# Reading a nanobody interface with an archaeal FeoA protein

The starting design was a nanobody (VHH) that sat against an archaeal FeoA family protein using all three CDRs and part of its framework. Every structure and outcome here was computed, and none was measured.

Target: MRRLHELKPGTKAIVLDVEGNTTLKRKLLGMGLTRGAEVRIVRNAPLKDPMEIEVRRYRLTLRKAEAEKVIVEVRE

Starting nanobody: EVQLVESGGGLVQPGGSLTLSCAASGFTVSTNRMAWYRQAPGKKRELVAYILRDGWTYYMDSVKGRFTISRDNAKNSVYLQMNSLRAEDTAVYYCAKVEFIRSGSRLGPRLYWGQGTLVTVSS

Structure prediction before any mutation:
Amino acid sequence: MRRLHELKPGTKAIVLDVEGNTTLKRKLLGMGLTRGAEVRIVRNAPLKDPMEIEVRRYRLTLRKAEAEKVIVEVRE
Amino acid sequence: EVQLVESGGGLVQPGGSLTLSCAASGFTVSTNRMAWYRQAPGKKRELVAYILRDGWTYYMDSVKGRFTISRDNAKNSVYLQMNSLRAEDTAVYYCAKVEFIRSGSRLGPRLYWGQGTLVTVSS
């Protein structure tokens, strides 16, 4: 298990859990980052915000502090 | 001190069933994230099943509909019911407590492992 912000571009993963306060959880859920969702890392530059991921068929951006709260299992 | 002791492994024929048990001490199972992992010879350890504090469960695709993770709060234990076993299920199975930490540069999950229990599925 890993945190979403740690993953390199091209990595696929499954969302297992989302941490944080109620407001952050609601935002991440609304973006499609629900338990069991598949994600792919599109862009993730070191020390820079935001990172870009793909969920289903759309791309979205996350601040790394937000992505840090998403717990995933890496798929290959 | 966190301790996890797996039991219930053994030799079983394809199509058979086993129940794995994990006795936990030093923490409360019902307030923690718990998982079963497995490791076949020469392969990486992989997540089999996961249970959240609120009872939500996740299963790897190859075991969905065959395996069930559960817990018994009174016995402070976690179980893996394995049905319709296949040769590819042969592995050492590990119970794990999953903890998310933020300490200095440590941000990842920390997993506490048991010793494992061997499951062999063979004719």

Numbering runs sequentially along each chain, not by an antibody scheme. Residues belong to the nanobody unless marked as the target's.

In CDR2, Y50, W56 and Y58 gathered around target L16, while L52 lay against target D17 and R35. Salt bridges joined R33 to target D17 and E19, D54 to target R35, and D61 to target R75. CDR3 covered the target's N-terminus and reached its E19, E68 and I71. This design was the first reference, meaning the best so far, on which the next variant was built.

## 1. V98→F/P109→W

The predicted call on V98→F/P109→W was reduced binding. Both CDR3 residues had rested on target M1, with P109 also touching target R2. The variant could not be placed reliably. Two large aromatics may have crowded the target's N-terminus, though neither was tested alone.

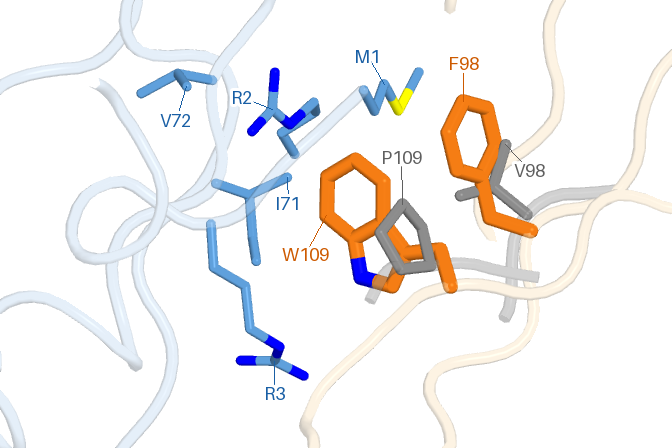
V98→F/P109→W overlaid on the reference pose near target M1, R2, R3 and I71, with old side chains gray, new ones orange and target residues blue. These views use one predicted model apiece and draw its polar contacts as dashes; the text follows the consensus of the predictions, so the two can differ.

## 2. R102→K

The R102→K variant probably bound about as strongly, going by the prediction. In CDR3, arginine had paired with target E68 while sitting near the like-charged target K69. Lysine only grazed target R3, so the salt bridge may have been worth little once that repulsion was counted.

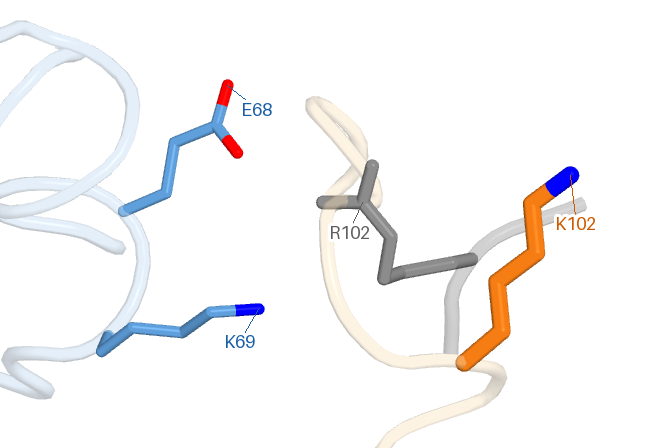
R102→K beside target E68 and K69.

## 3. Y58→V/L107→F

Predicted affinity following Y58→V/L107→F turned out lower. Y58 had covered target I14 and L16, and L107 in CDR3 had held target R3 through packing and a backbone hydrogen bond. No dependable pose emerged. Valine was plausibly too short for that hydrophobic strand, but phenylalanine could share the blame.

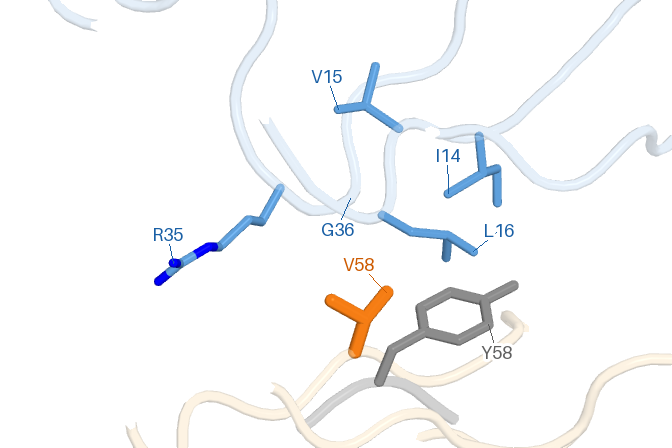
Y58→V with target I14, V15, L16, R35 and G36.

## 4. R102→H

From what the model said, R102→H likely had little effect on binding. Histidine gave up the bridge to target E68 and only brushed target R3, E19 and K69. As with lysine, that ion pair looked dispensable.

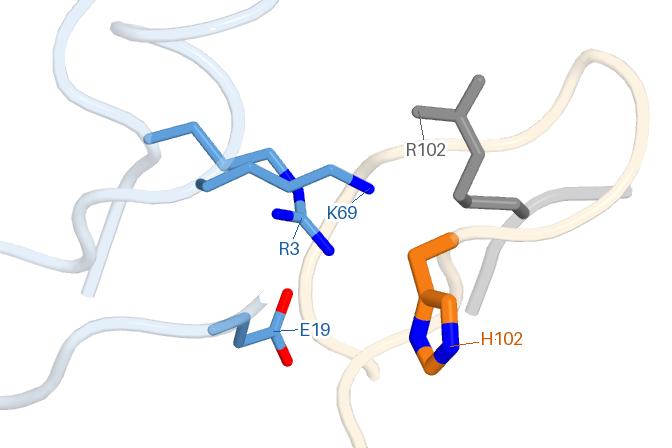
R102→H near target R3, E19 and K69, with the reference overlaid on the new pose.

## 5. Y50→E/F100→D

For Y50→E/F100→D, the prediction was reduced binding. Y50 had lain against target M1 and L16, and F100 in CDR3 against target E19 and I71. The model found no convincing arrangement. Carboxylates are poor partners for hydrophobic surfaces, and target E19 may also have repelled the aspartate.

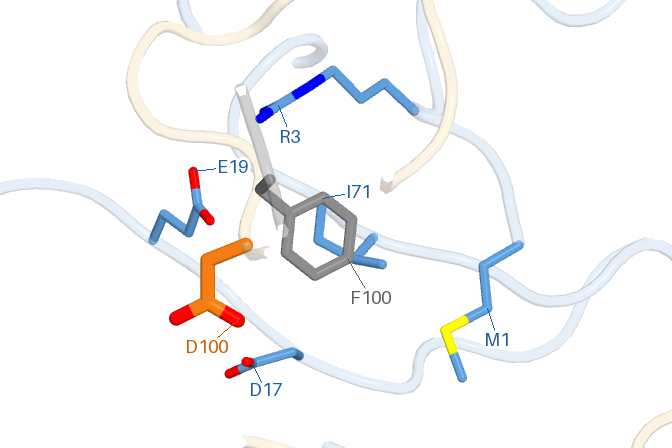
F100→D overlaid on the reference pose near target D17, E19 and I71.

## 6. F100→L

The F100→L variant probably bound more strongly, as modelled. Leucine kept the same partners, target E19 and I71, while R33 lost its bridge to target E19 and framework L47 left target M1. Those contacts did not explain the gain, though leucine may simply have fitted better than a flat ring. This variant became the reference.

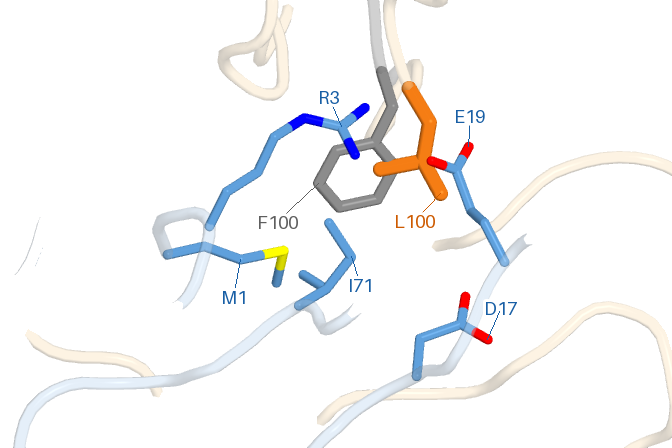
F100→L among target M1, R3, D17, E19 and I71.

## 7. Y58→F/L100→V

Computed affinity after Y58→F/L100→V came out lower. F58 still met target I14 and L16, and V100 still met target E19 and I71, so the contacts offered no explanation. Either the missing hydroxyl or valine's shorter reach could have mattered.

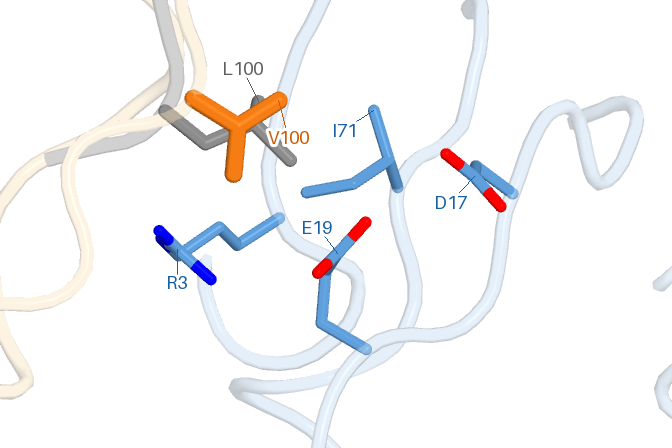
L100→V beside target R3, D17, E19 and I71.

## 8. R102→W/P109→I

According to the model, R102→W/P109→I likely enhanced binding greatly. R102, which in this reference paired with target E19, gave way to a tryptophan lying across target E19, G20 and K69. I109 kept proline's contacts with target M1 and R2 and added target R3 and I71.

Elsewhere, R33 regained its bridge to target E19, Y58 reached target E73, and S105 made a backbone hydrogen bond to target K69, although L47 left target L16. Broader packing by CDR3 was the plausible cause, but the credit could not be divided. Both mutations were carried into the new reference.

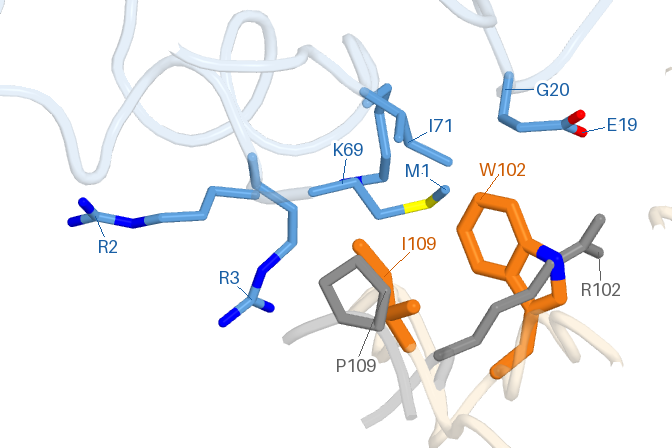
R102→W/P109→I with target M1, R2, R3, E19, G20, K69 and I71.

## 9. R33→N/Y58→H

The predicted call on R33→N/Y58→H was sharply reduced binding. R33 in CDR1 had bridged target D17 and E19, and Y58 had spanned target I14, L16 and E73. The variant's placement was uncertain. Losing the positive charge and substituting a smaller, more polar ring could both have hurt.

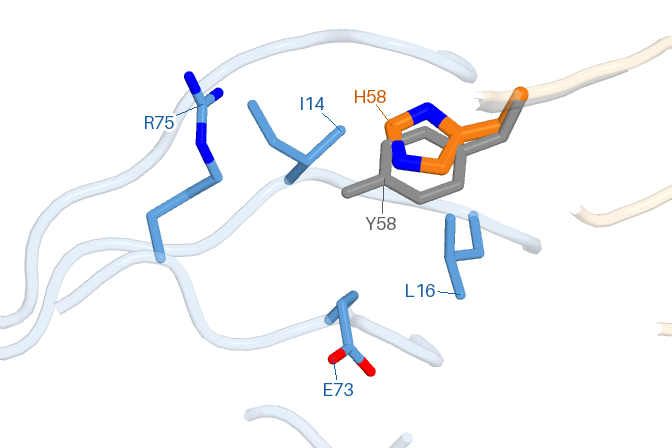
Y58→H overlaid on the reference pose by target I14, L16, E73 and R75.

## 10. Y58→M

The Y58→M variant was expected to bind far less strongly. Methionine retained target I14 and L16 but missed target E73. W56 also came off target L16, and L107 lost a backbone hydrogen bond to target E68. New contacts from L47 to target L16 and from M60 to target E73 did not compensate. Hydrophobicity alone seemed insufficient, perhaps because the rigid tyrosine helped seat the surrounding interface.

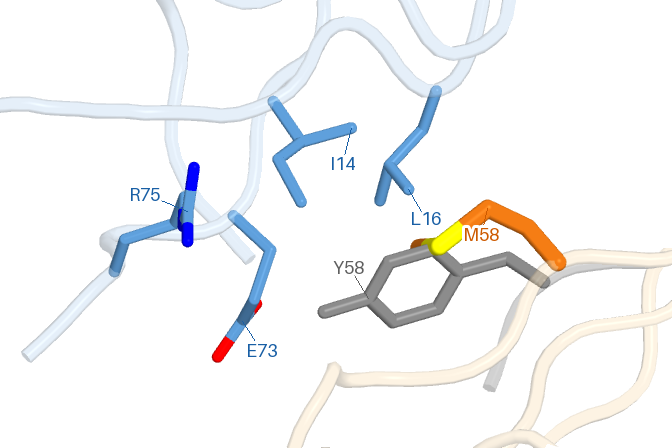
Y58→M beside target I14, L16, E73 and R75.

## 11. S105→E

Modelled affinity following S105→E turned out essentially unchanged. This CDR3 position kept its hydrogen bond to target K69. That bond used the backbone, which probably explained why the side chain mattered little.

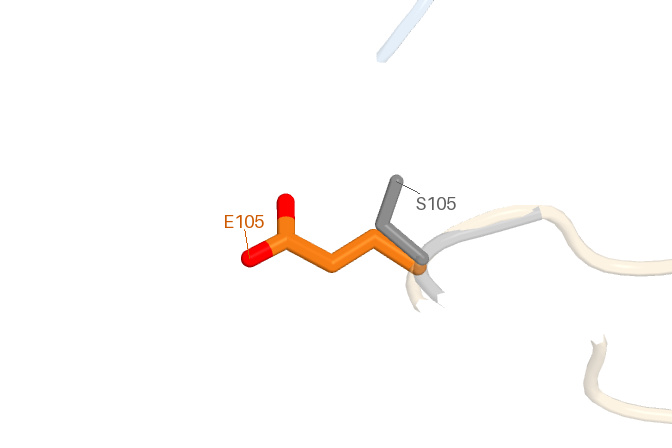
S105→E, with no target residue near enough to draw.

## 12. D54→W/R106→K

From what the model said, D54→W/R106→K likely diminished binding severely. D54 in CDR2 had paired with target R35, and R106 in CDR3 with target E68, close to the like-charged target R3. No trustworthy pose resulted. Tryptophan removed a charge whereas lysine kept one, making position 54 the likelier culprit, though no variant isolated it.

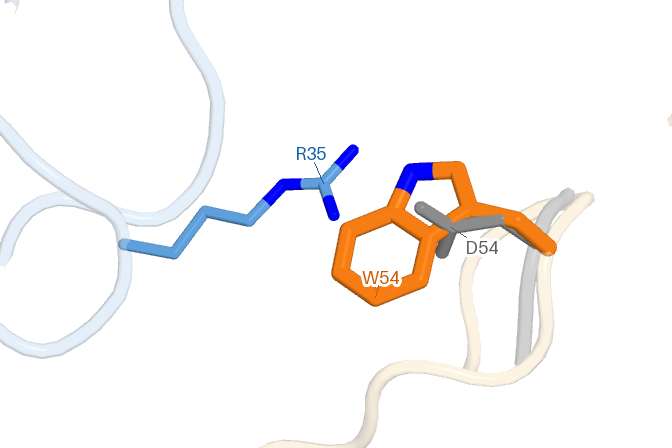
D54→W overlaid on the reference pose next to target R35.

## 13. T31→K

For T31→K, the prediction was no real change in binding. Neither threonine nor lysine made a lasting target contact from this CDR1 position, so the added charge apparently found no partner.

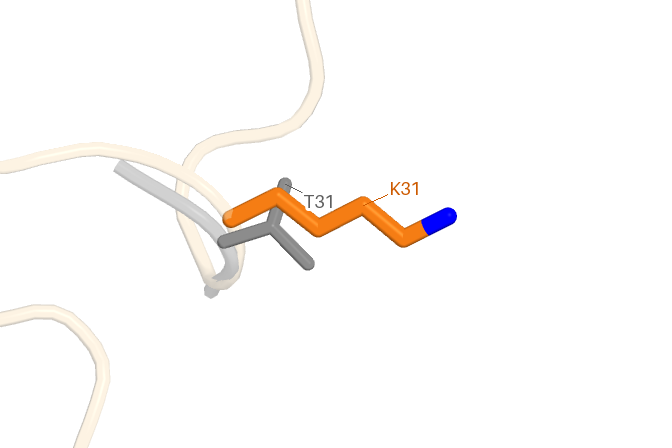
T31→K, with no target residue within drawing range.

## 14. L107→R

The L107→R variant probably bound less strongly, by the model's estimate. Leucine had nestled against target E19, E68, K69 and I71, with backbone hydrogen bonds to target R3 and E68. Arginine lost those bonds, instead leaning on target R3 and E68 and forming a salt bridge with the latter.

Meanwhile, R106 lost its own bridge to target E68, and S105 its bond to target K69. Despite some gains, including a G108 backbone bond to target R3, the loop seemed to have traded good packing for an ion pair it already had.

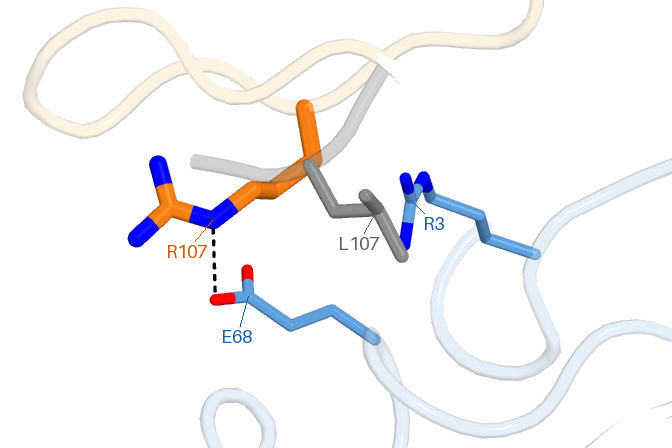
L107→R near target R3 and E68, with the reference overlaid on the new pose.

## 15. R33→T

Predicted affinity after R33→T came out far lower. Short, neutral threonine could not replace the salt bridges to target D17 and E19, and the complex could not be modelled with confidence. This single mutation gave the clearest evidence that the acidic patch favored arginine.

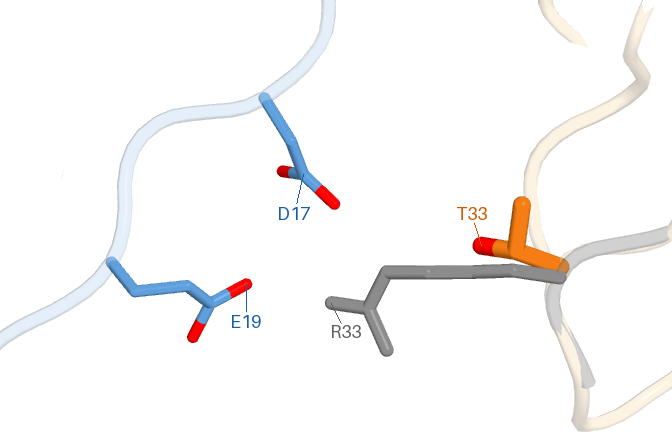
R33→T overlaid on the reference pose by target D17 and E19.

## 16. R33→N/G108→L

According to the model, R33→N/G108→L likely diminished binding. Asparagine lost the bridges to target D17 and E19 and found no stable substitute, while L108 in CDR3 skimmed target R3 as glycine had. W56 also left target G36, W102 left target E19, and R106 lost its bridge to target E68. Given the threonine result, losing R33 was the more plausible cause.

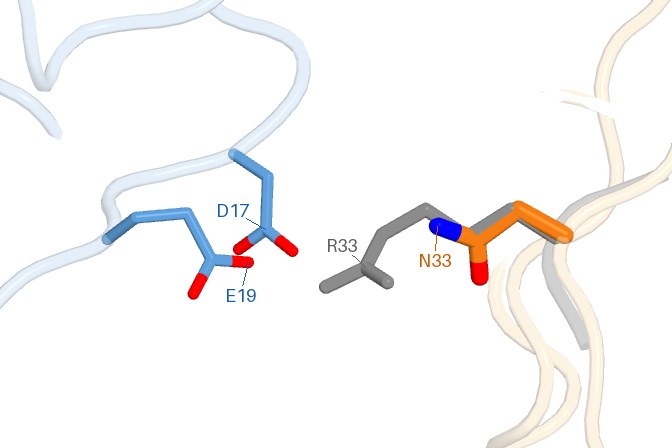
R33→N beside target D17 and E19.

## 17. W56→I/V98→F

The predicted call on W56→I/V98→F was greatly reduced binding. W56 had covered target L16, R35 and G36, and V98 had touched target M1. No clear binding mode emerged. Isoleucine may have covered too little, or phenylalanine may have been too bulky. Both variants containing V98→F fared badly, but each carried another mutation.

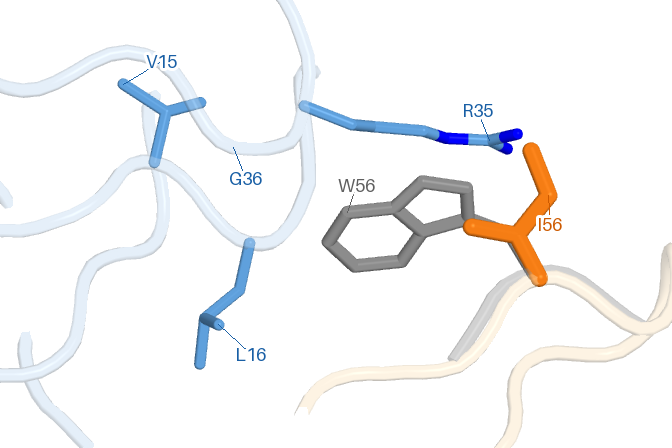
W56→I overlaid on the reference pose near target V15, L16, R35 and G36.

## The final design and what the target favors

The best design was variant 8, carrying F100→L/R102→W/P109→I. Its predicted binding was far better than the starting design's, with moderate confidence in the modelled interface.

Final nanobody: EVQLVESGGGLVQPGGSLTLSCAASGFTVSTNRMAWYRQAPGKKRELVAYILRDGWTYYMDSVKGRFTISRDNAKNSVYLQMNSLRAEDTAVYYCAKVELIWSGSRLGIRLYWGQGTLVTVSS

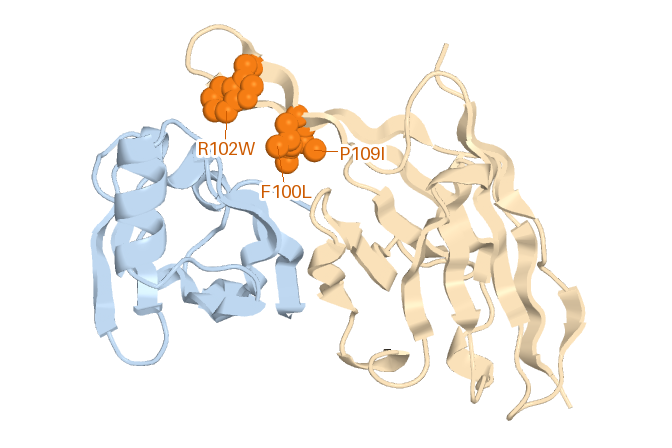
The whole final complex, with the target pale blue, the nanobody pale orange and the side chains from F100→L/R102→W/P109→I as orange spheres.

The predictions favor an aromatic CDR2 face around target L16, made of Y50, W56 and Y58, with the most direct evidence for tyrosine at 58. Around it they favor complementary charges, above all R33 against target D17 and E19, and probably D54 against target R35. In CDR3 they favor well-fitted hydrophobic side chains: leucines at 100 and 107 near target E19 and I71, and the combination of W102 across target E19, G20 and K69 with I109 on the target's N-terminus.

They argue against removing R33, replacing Y58 with a smaller or more flexible residue, or putting charges into packed positions such as 107. Less certainly, they disfavor acids at 50 and 100 and extra bulk at 98. Charges added at 31 and 105 were tolerated but brought no predicted gain.